Fitting a minibinder to a mixed surface on Cmr5

How do you grip a surface that is greasy in some places and charged in others? On the CRISPR type III-B/RAMP module-associated protein Cmr5 from Syntrophobacterales, helices mixing hydrophobic and charged side chains flank a long loop rich in prolines and acids. A binder has to cover the nonpolar patches while compensating any polar groups it takes out of water.

The target sequence is: MDYDKEEYERRKRAIFEQMSKRGQQRILRLGYEKWDPFQEPKDPREQIRSSSAIRAGMILAQFYEEQKEDERFRQHHKDLMDLCRGILRRDTRARAIVAFCRWYEEQEREVLGDR

The starting binder, 94 residues long, is: MTFKELREEFKKKREELVKKYGPAKELEIIDIFREVVGLSFPPPTAILYLDLFEALVNGDPKFEKNNSPEFLYLVENLKKWIDRAVEIIEELLD

Co-folded model of the target and the binder:
């Protein structure tokens, strides 16, 4: 028998009710009874080493440092992270974007030179 | 500790790391903090702690007046993760 089973469930419900509606729906879809908001955390170091978010963040930090106009590019960090992660995963959307940009730059002197 | 106190502590740790590694790294540092929080729990639980973390980062006051024991327990868990994330950031960026 667990200590304060009624108290645990009351506290769990209180936390659930403070979550966003989207978060609540995700919990319900995955199974409210399986959800433990008070769960002790695991050490993430192995998962961190393979994280595309970490790798993309490192790549973008280098990019911002090399771009002298960097403050305005940082405003688009979320979009650049999404694209960079797609590049690292080699998804088709990211590859299409890169290919179009590369193609457009090759056309630039012919198209934009008449400015 | 309260959510407000944790936010002030996070701000100080963030500023120290940015000073150490340079301002070009600030968004990367925040992303590492976020990734550590998100990877330390199963997905349903991570949703909760990511909401709390985003409120710390954005200065969102919505949790500052919550002093219930169950909420303050979550704040202590988040503090443990902030402390661990500093170690991980130093391992990654050194």
């Amino acid at each position: 028998m667990d200590y304060d089973k009624e108290e645990y469930e009351r506290r769990k419900r209180a936390i659930f009710e403070q979550m966003s509606k989207r978060g609540q729906q995700r919990i319900l879809r995955l199974g409210y009874e399986k959800w433990d908001p008070f769960q002790e955390p695991k050490d993430p170091r192995e998962q961190i080493r393979s994280s595309s978010a970490i790798r993309a963040g490192m790549i973008l930090a280098q990019f911002y440092e090399e771009q002298k106009e960097d403050e305005r590019f940082r405003q688009h960090h979320k979009d650049l992270m999404d694209l960079c992660r797609g590049i690292l995963r080699r998804d088709t959307r990211a590859r299409a974007i890169v290919a179009f940009c590369r193609w457009y730059e090759e056309q630039e002197r012919e198209v934009l030179g008449d400015r | 500790m309260t959510f407000k106190e944790l936010r002030e502590e996070f701000k100080k740790k963030r500023e120290e790391l940015v000073k150490k590694y340079g301002p070009a790294k600030e968004l990367e540092i925040i992303d590492i903090f976020r990734e550590v929080v998100g990877l330390s729990f199963p997905p349903p639980t991570a949703i909760l702690y990511l909401d709390l973390f985003e409120a710390l980062v954005n200065g969102d006051p919505k949790f500052e007046k919550n002093n219930s024991p169950e909420f303050l327990y979550l704040v202590e868990n988040l503090k443990k993760w902030i402390d661990r994330a500093v170690e991980i950031i130093e391992e990654l960026l050194d």

Every complex here is modeled, and every outcome is a prediction from those models rather than a measurement. Each candidate is compared with its parent, the best design so far.

Q: Is swapping the binder's aspartate 51 to glutamate harmful or helpful?

A: Helpful, by prediction. On the binder's third helix, Asp51 only grazes the target's Ser20. Glu51 rests against target Met19 and Ser20 and hydrogen bonds to both the serine's backbone and its side chain. An extra methylene apparently gives the same charge the reach it needs. This candidate becomes the parent.

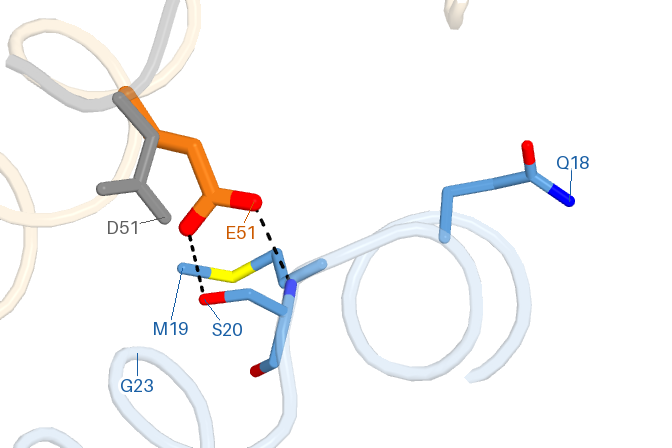
Aspartate 51 (gray) to glutamate (orange), with the target's Gln18, Met19, Ser20 and Gly23 in blue. Dashes in these pictures mark polar contacts in a single prediction; a bond that most other predictions lack is treated as absent in the text.

Q: What is the impact of asparagine 66 to methionine together with glutamate 91 to methionine?

A: Predicted binding strength is about the same. In a binder loop, Met66 makes fuller contact with target Gln18 than asparagine does. On the fourth helix, Met91 gives up a salt bridge to target Arg45 and only brushes Ile48 and Arg49. A gain may offset a loss, or neither may matter much. The parent stays.

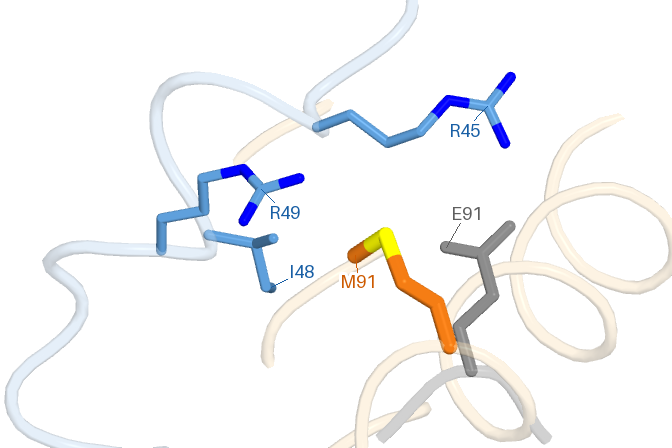
Glutamate 91 to methionine, with target Arg45, Ile48 and Arg49.

Q: Would phenylalanine 41 to tryptophan, with tryptophan 81 to alanine, likely compromise the binder's hold?

A: Unlikely; the hold is predicted to tighten. The binder's loop residue Phe41 lies against target Pro41, whereas the larger Trp41 spans Gln39, Glu40 and Pro41 and hydrogen bonds to the Gln39 backbone. On the fourth helix, Ala81 nearly abandons its predecessor's contact with that same proline. The swaps arrive together, so neither earns the credit alone. Both carry forward.

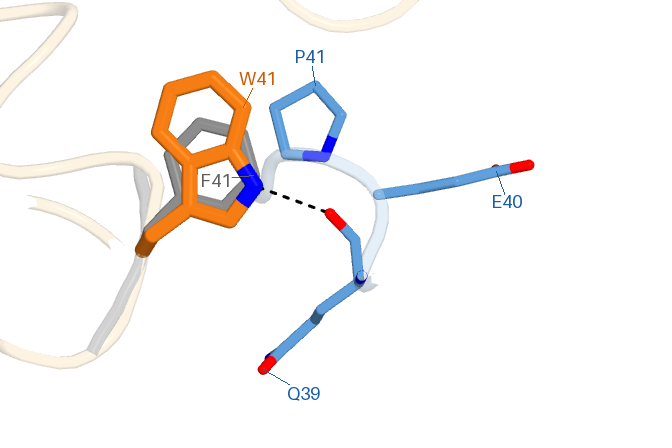
Phenylalanine 41 to tryptophan, with target Gln39, Glu40 and Pro41.

Q: Would you expect serine 40 to lysine to loosen the hold?

A: Yes, the predicted hold loosens greatly. At the end of the binder's second helix, Ser40 pairs backbone to backbone with target Lys42 and also bonds to that backbone through its hydroxyl. The modeled lysine retains hydrogen bonding there and reaches target Pro44, but other contacts shift. Binder Val36 loses target Pro44, binder Trp41 loses target Glu40, and binder Asn77 loses its bond to the target's Gln39 backbone.

The long side chain may crowd a closely fitted spot, and gains elsewhere, including a salt bridge from binder Arg84 to target Asp43, do not make up for it. Serine stays.

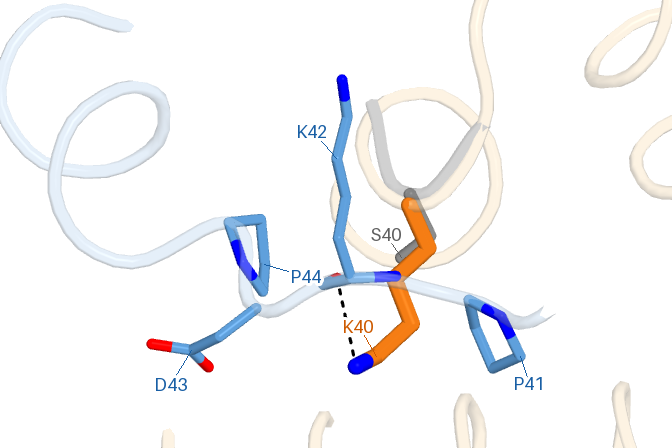
Serine 40 to lysine, with target Pro41, Lys42, Asp43 and Pro44.

Q: Is glutamate 70 to tryptophan harmful or helpful?

A: Neither, the prediction suggests. Both side chains, on the binder's fourth helix, lie against target Arg11, Ile15 and Phe38. Tryptophan forfeits the salt bridge to Arg11, and its broad ring finds no new partner. The parent is kept.

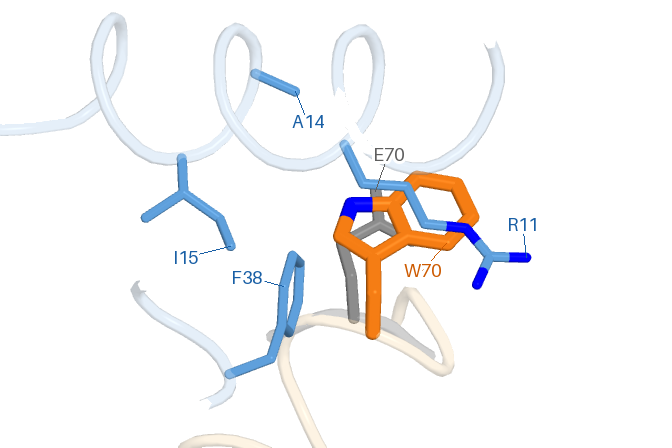
Glutamate 70 to tryptophan, with target Arg11, Ala14, Ile15 and Phe38.

Q: How does leucine 27 to tyrosine affect binding strength?

A: Computed strength is essentially unaffected. From the second helix, binder Leu27 touches target Tyr64, Arg74 and His77. Tyrosine keeps the latter two, suggesting that this position can do without the Tyr64 contact. Leucine remains.

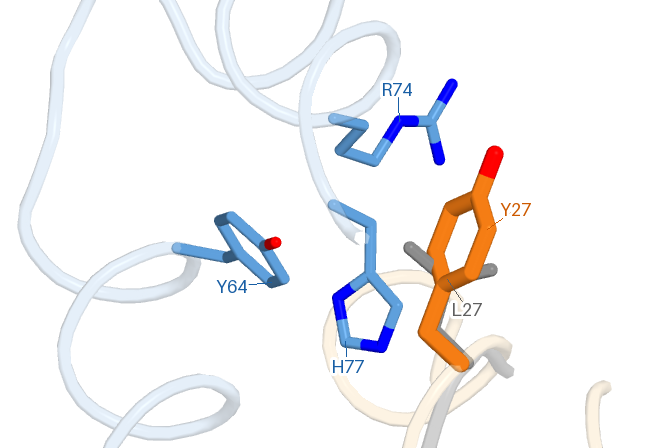
Leucine 27 to tyrosine, with target Tyr64, Arg74 and His77.

Q: Would leucine 39 to lysine, with threonine 45 to asparagine, likely compromise the hold?

A: Unlikely; the modeled hold stays about the same. On the second helix, binder Lys39 loses target Gln47 but keeps Pro44 and Ile48, its hydrocarbon stem perhaps standing in for leucine. On the third, binder Asn45 preserves threonine's hydrogen bond to the target's Asp36 backbone and adds one to Gln39. Neither swap is kept.

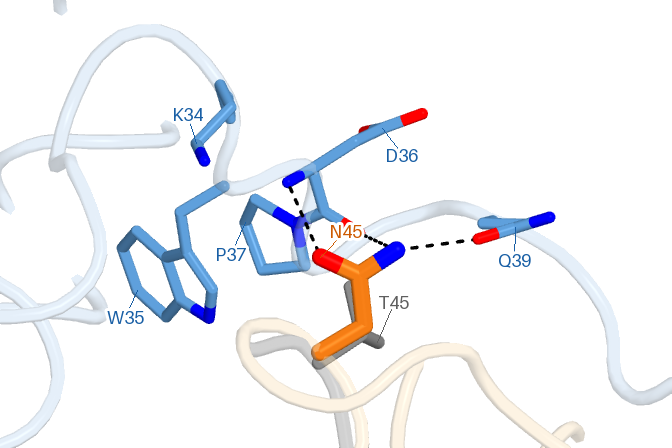
Threonine 45 to asparagine, with target Trp35, Asp36, Pro37 and Gln39.

Q: Would you expect alanine 24 to aspartate, with threonine 45 to asparagine, to loosen the hold?

A: No, the predicted hold is much the same. On the second helix, binder Asp24 trades alanine's contact with target Glu65 for a salt bridge to Arg74. Binder Asn45 again adds its bond to target Gln39. These polar links may only repay the cost of shedding water. The parent stands.

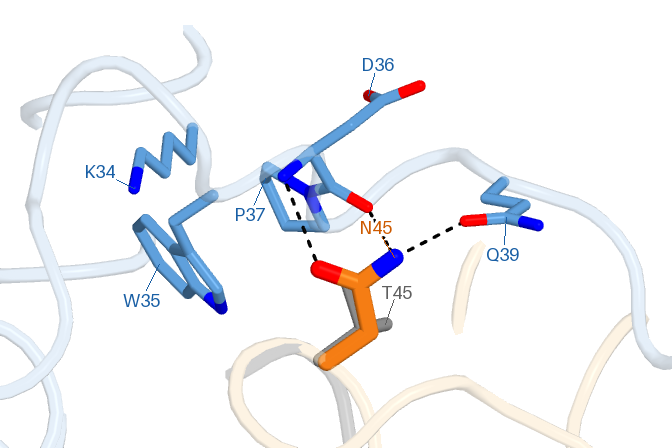
Threonine 45 to asparagine, beside target Lys34, Trp35, Asp36 and Gln39.

Q: Is leucine 48 to methionine harmful or helpful?

A: Apparently neither, in the model. Binder Leu48, on the third helix, sits against a hydrophobic cluster of target Ile15, Met19, Trp35 and Pro37. Methionine keeps all but Ile15 and, being similarly greasy, seems an adequate substitute. Leucine stays.

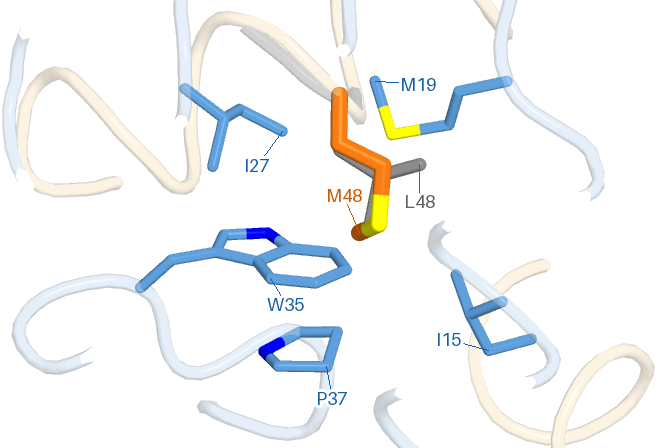
Leucine 48 to methionine, with target Ile15, Met19, Trp35 and Pro37.

Q: What is the impact of glutamate 70 to tryptophan together with asparagine 77 to threonine?

A: Predicted binding strength hardly moves. Binder Trp70 again loses the salt bridge to target Arg11 while keeping its neighbors. Further along the fourth helix, Thr77 still touches target Pro41 but lacks asparagine's contact with Glu40 and its bond to the Gln39 backbone. That bond looks dispensable here, perhaps because binder Tyr73 gains one to the target's Phe38 backbone. Neither swap carries forward.

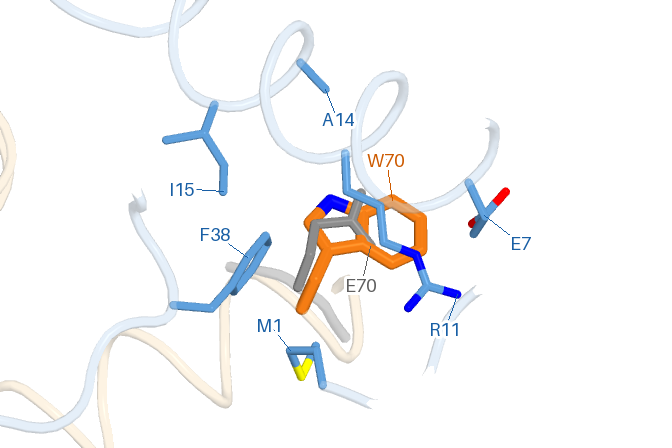
Glutamate 70 to tryptophan, with target Glu7, Arg11, Ile15 and Phe38.

Q: Would tryptophan 41 to tyrosine likely compromise the hold?

A: Unlikely; the hold is expected to stay about level. Binder Tyr41 touches only target Pro41, giving up tryptophan's contacts with Gln39 and Glu40, hydrogen bond included. Those extra contacts are therefore a doubtful explanation for the earlier gain from the paired swaps at 41 and 81. The parent keeps tryptophan.

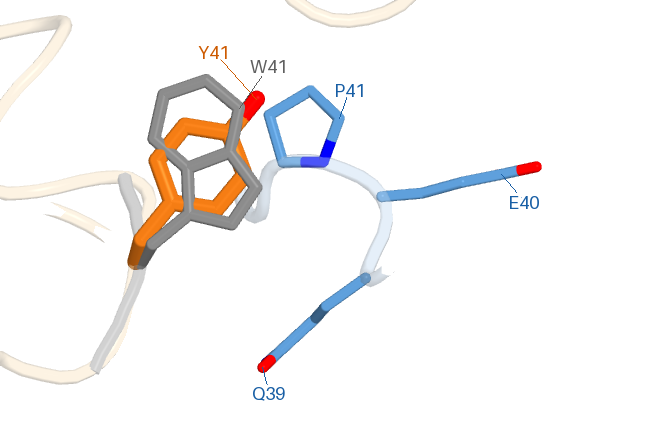
Tryptophan 41 to tyrosine, with target Gln39, Glu40 and Pro41.

Q: Would you expect leucine 48 to alanine, with glutamate 87 to arginine, to loosen the hold?

A: No, the computed hold is roughly unchanged. Binder Ala48 reaches only Trp35 of the target's hydrophobic cluster, although binder Phe63 picks up target Met19. On the fourth helix, Arg87 replaces a salt bridge to target Arg45 with a like charge nearby. Both swaps look costly, and the contacts do not explain why they are tolerated. The parent stays.

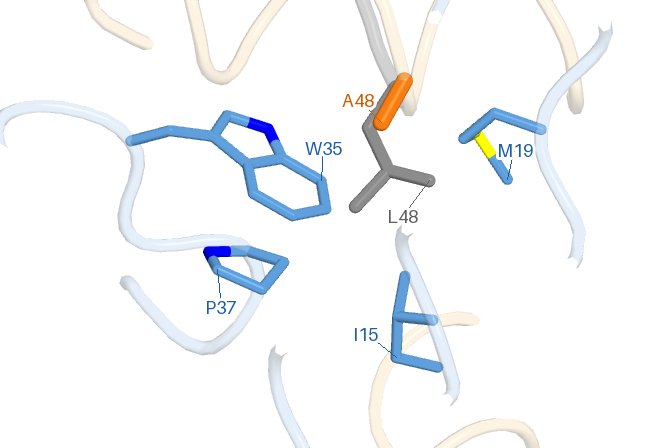
Leucine 48 to alanine, with target Ile15, Met19, Trp35 and Pro37.

Q: Is glutamate 91 to arginine harmful or helpful?

A: Neither, by prediction. Binder Arg91 loses the salt bridge to target Arg45 and puts positive charge near both Arg45 and Arg49. With methionine also tolerated here in a paired swap, charge at this position seems to matter little, perhaps because water screens it. Glutamate remains.

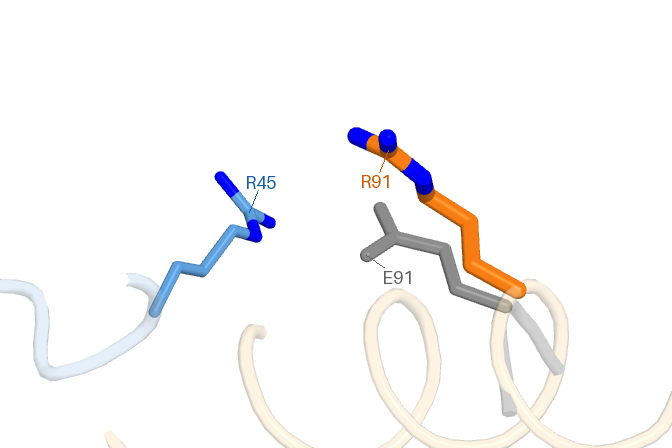
Glutamate 91 to arginine, with target Arg45.

Q: How does glutamate 28 to leucine affect binding strength?

A: Predicted binding strength increases. On the binder's second helix, both side chains lie against target Gly57, Met58 and Ala61, a nonpolar patch that offers a carboxylate no countercharge. Leucine probably covers it without the cost of pulling a charge out of water. Binder Ala24 also gains contact with target Tyr64, and binder Leu92 with target Met58. This candidate becomes the parent.

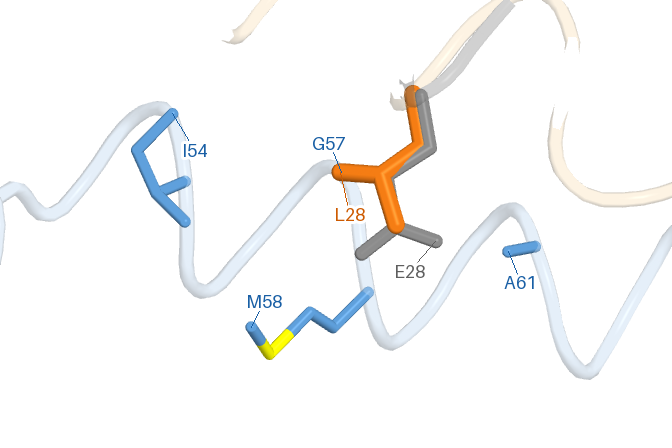
Glutamate 28 to leucine, with target Ile54, Gly57, Met58 and Ala61.

Q: Would alanine 24 to aspartate, on its own, likely compromise the hold?

A: Unlikely; the predicted hold stays much as it is. Binder Ala24 touches target Tyr64 and Glu65. Aspartate drops those contacts and sits near Glu65's negative charge, this time with no bridge to target Arg74. Neither attraction nor repulsion here seems to count for much. Alanine stays.

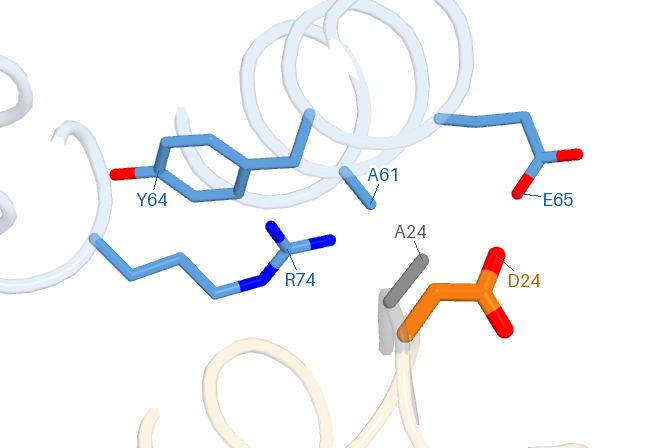
Alanine 24 to aspartate, with target Ala61, Tyr64, Glu65 and Arg74.

Q: Would you expect proline 44 to valine to loosen the hold?

A: No, the modeled hold is about unchanged. The binder's Pro44, early in its third helix, nestles against target Leu30 and Trp35, with a backbone hydrogen bond to the latter. Valine loses the bond but adds contacts with target Ile27 and Lys34, plausibly an even trade. Proline is kept.

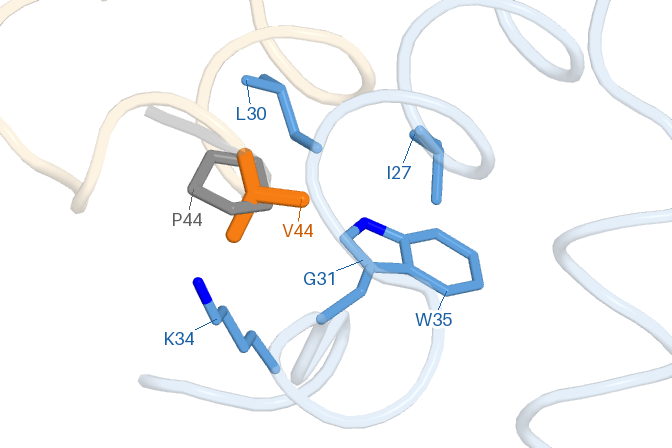
Proline 44 to valine, with target Ile27, Leu30, Lys34 and Trp35.

The best design overall carries glutamate 28 to leucine, phenylalanine 41 to tryptophan, aspartate 51 to glutamate and tryptophan 81 to alanine. It is predicted to be far better than the start, and its interface is modeled with confidence.

Its sequence is: MTFKELREEFKKKREELVKKYGPAKELLIIDIFREVVGLSWPPPTAILYLELFEALVNGDPKFEKNNSPEFLYLVENLKKAIDRAVEIIEELLD

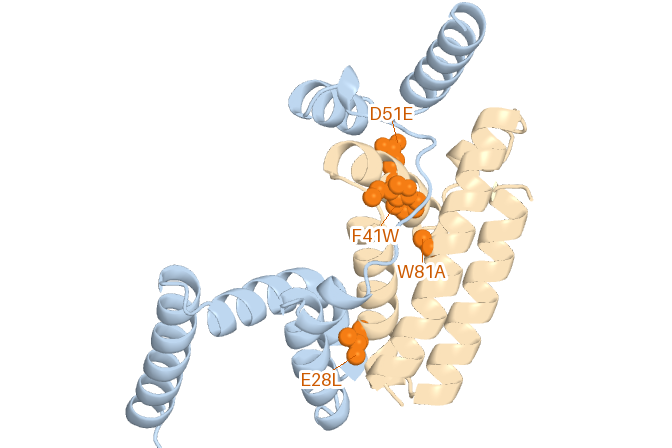
The whole final complex, with the target in pale blue, the binder in pale orange and the side chains that differ from the start as orange spheres.

So what does Cmr5 want from a binder? The predictions favor a hydrophobic side chain such as leucine at binder position 28, over target Gly57, Met58 and Ala61, and a glutamate at 51, long enough to hydrogen bond with target Ser20. Along the target's long loop, they favor a small serine at binder position 40, paired with the backbone of target Lys42. Next to it they favor tryptophan or tyrosine at binder position 41, in combination with alanine at 81.

Binder positions 24, 27, 39, 44, 45, 48, 66, 70, 77, 87 and 91 line the interface too, but accept the swaps tried, some only tested in pairs, with little predicted change. The choices to avoid are an acid on the nonpolar patch facing position 28, a side chain that falls short at 51 and, above all, a long, charged lysine at 40.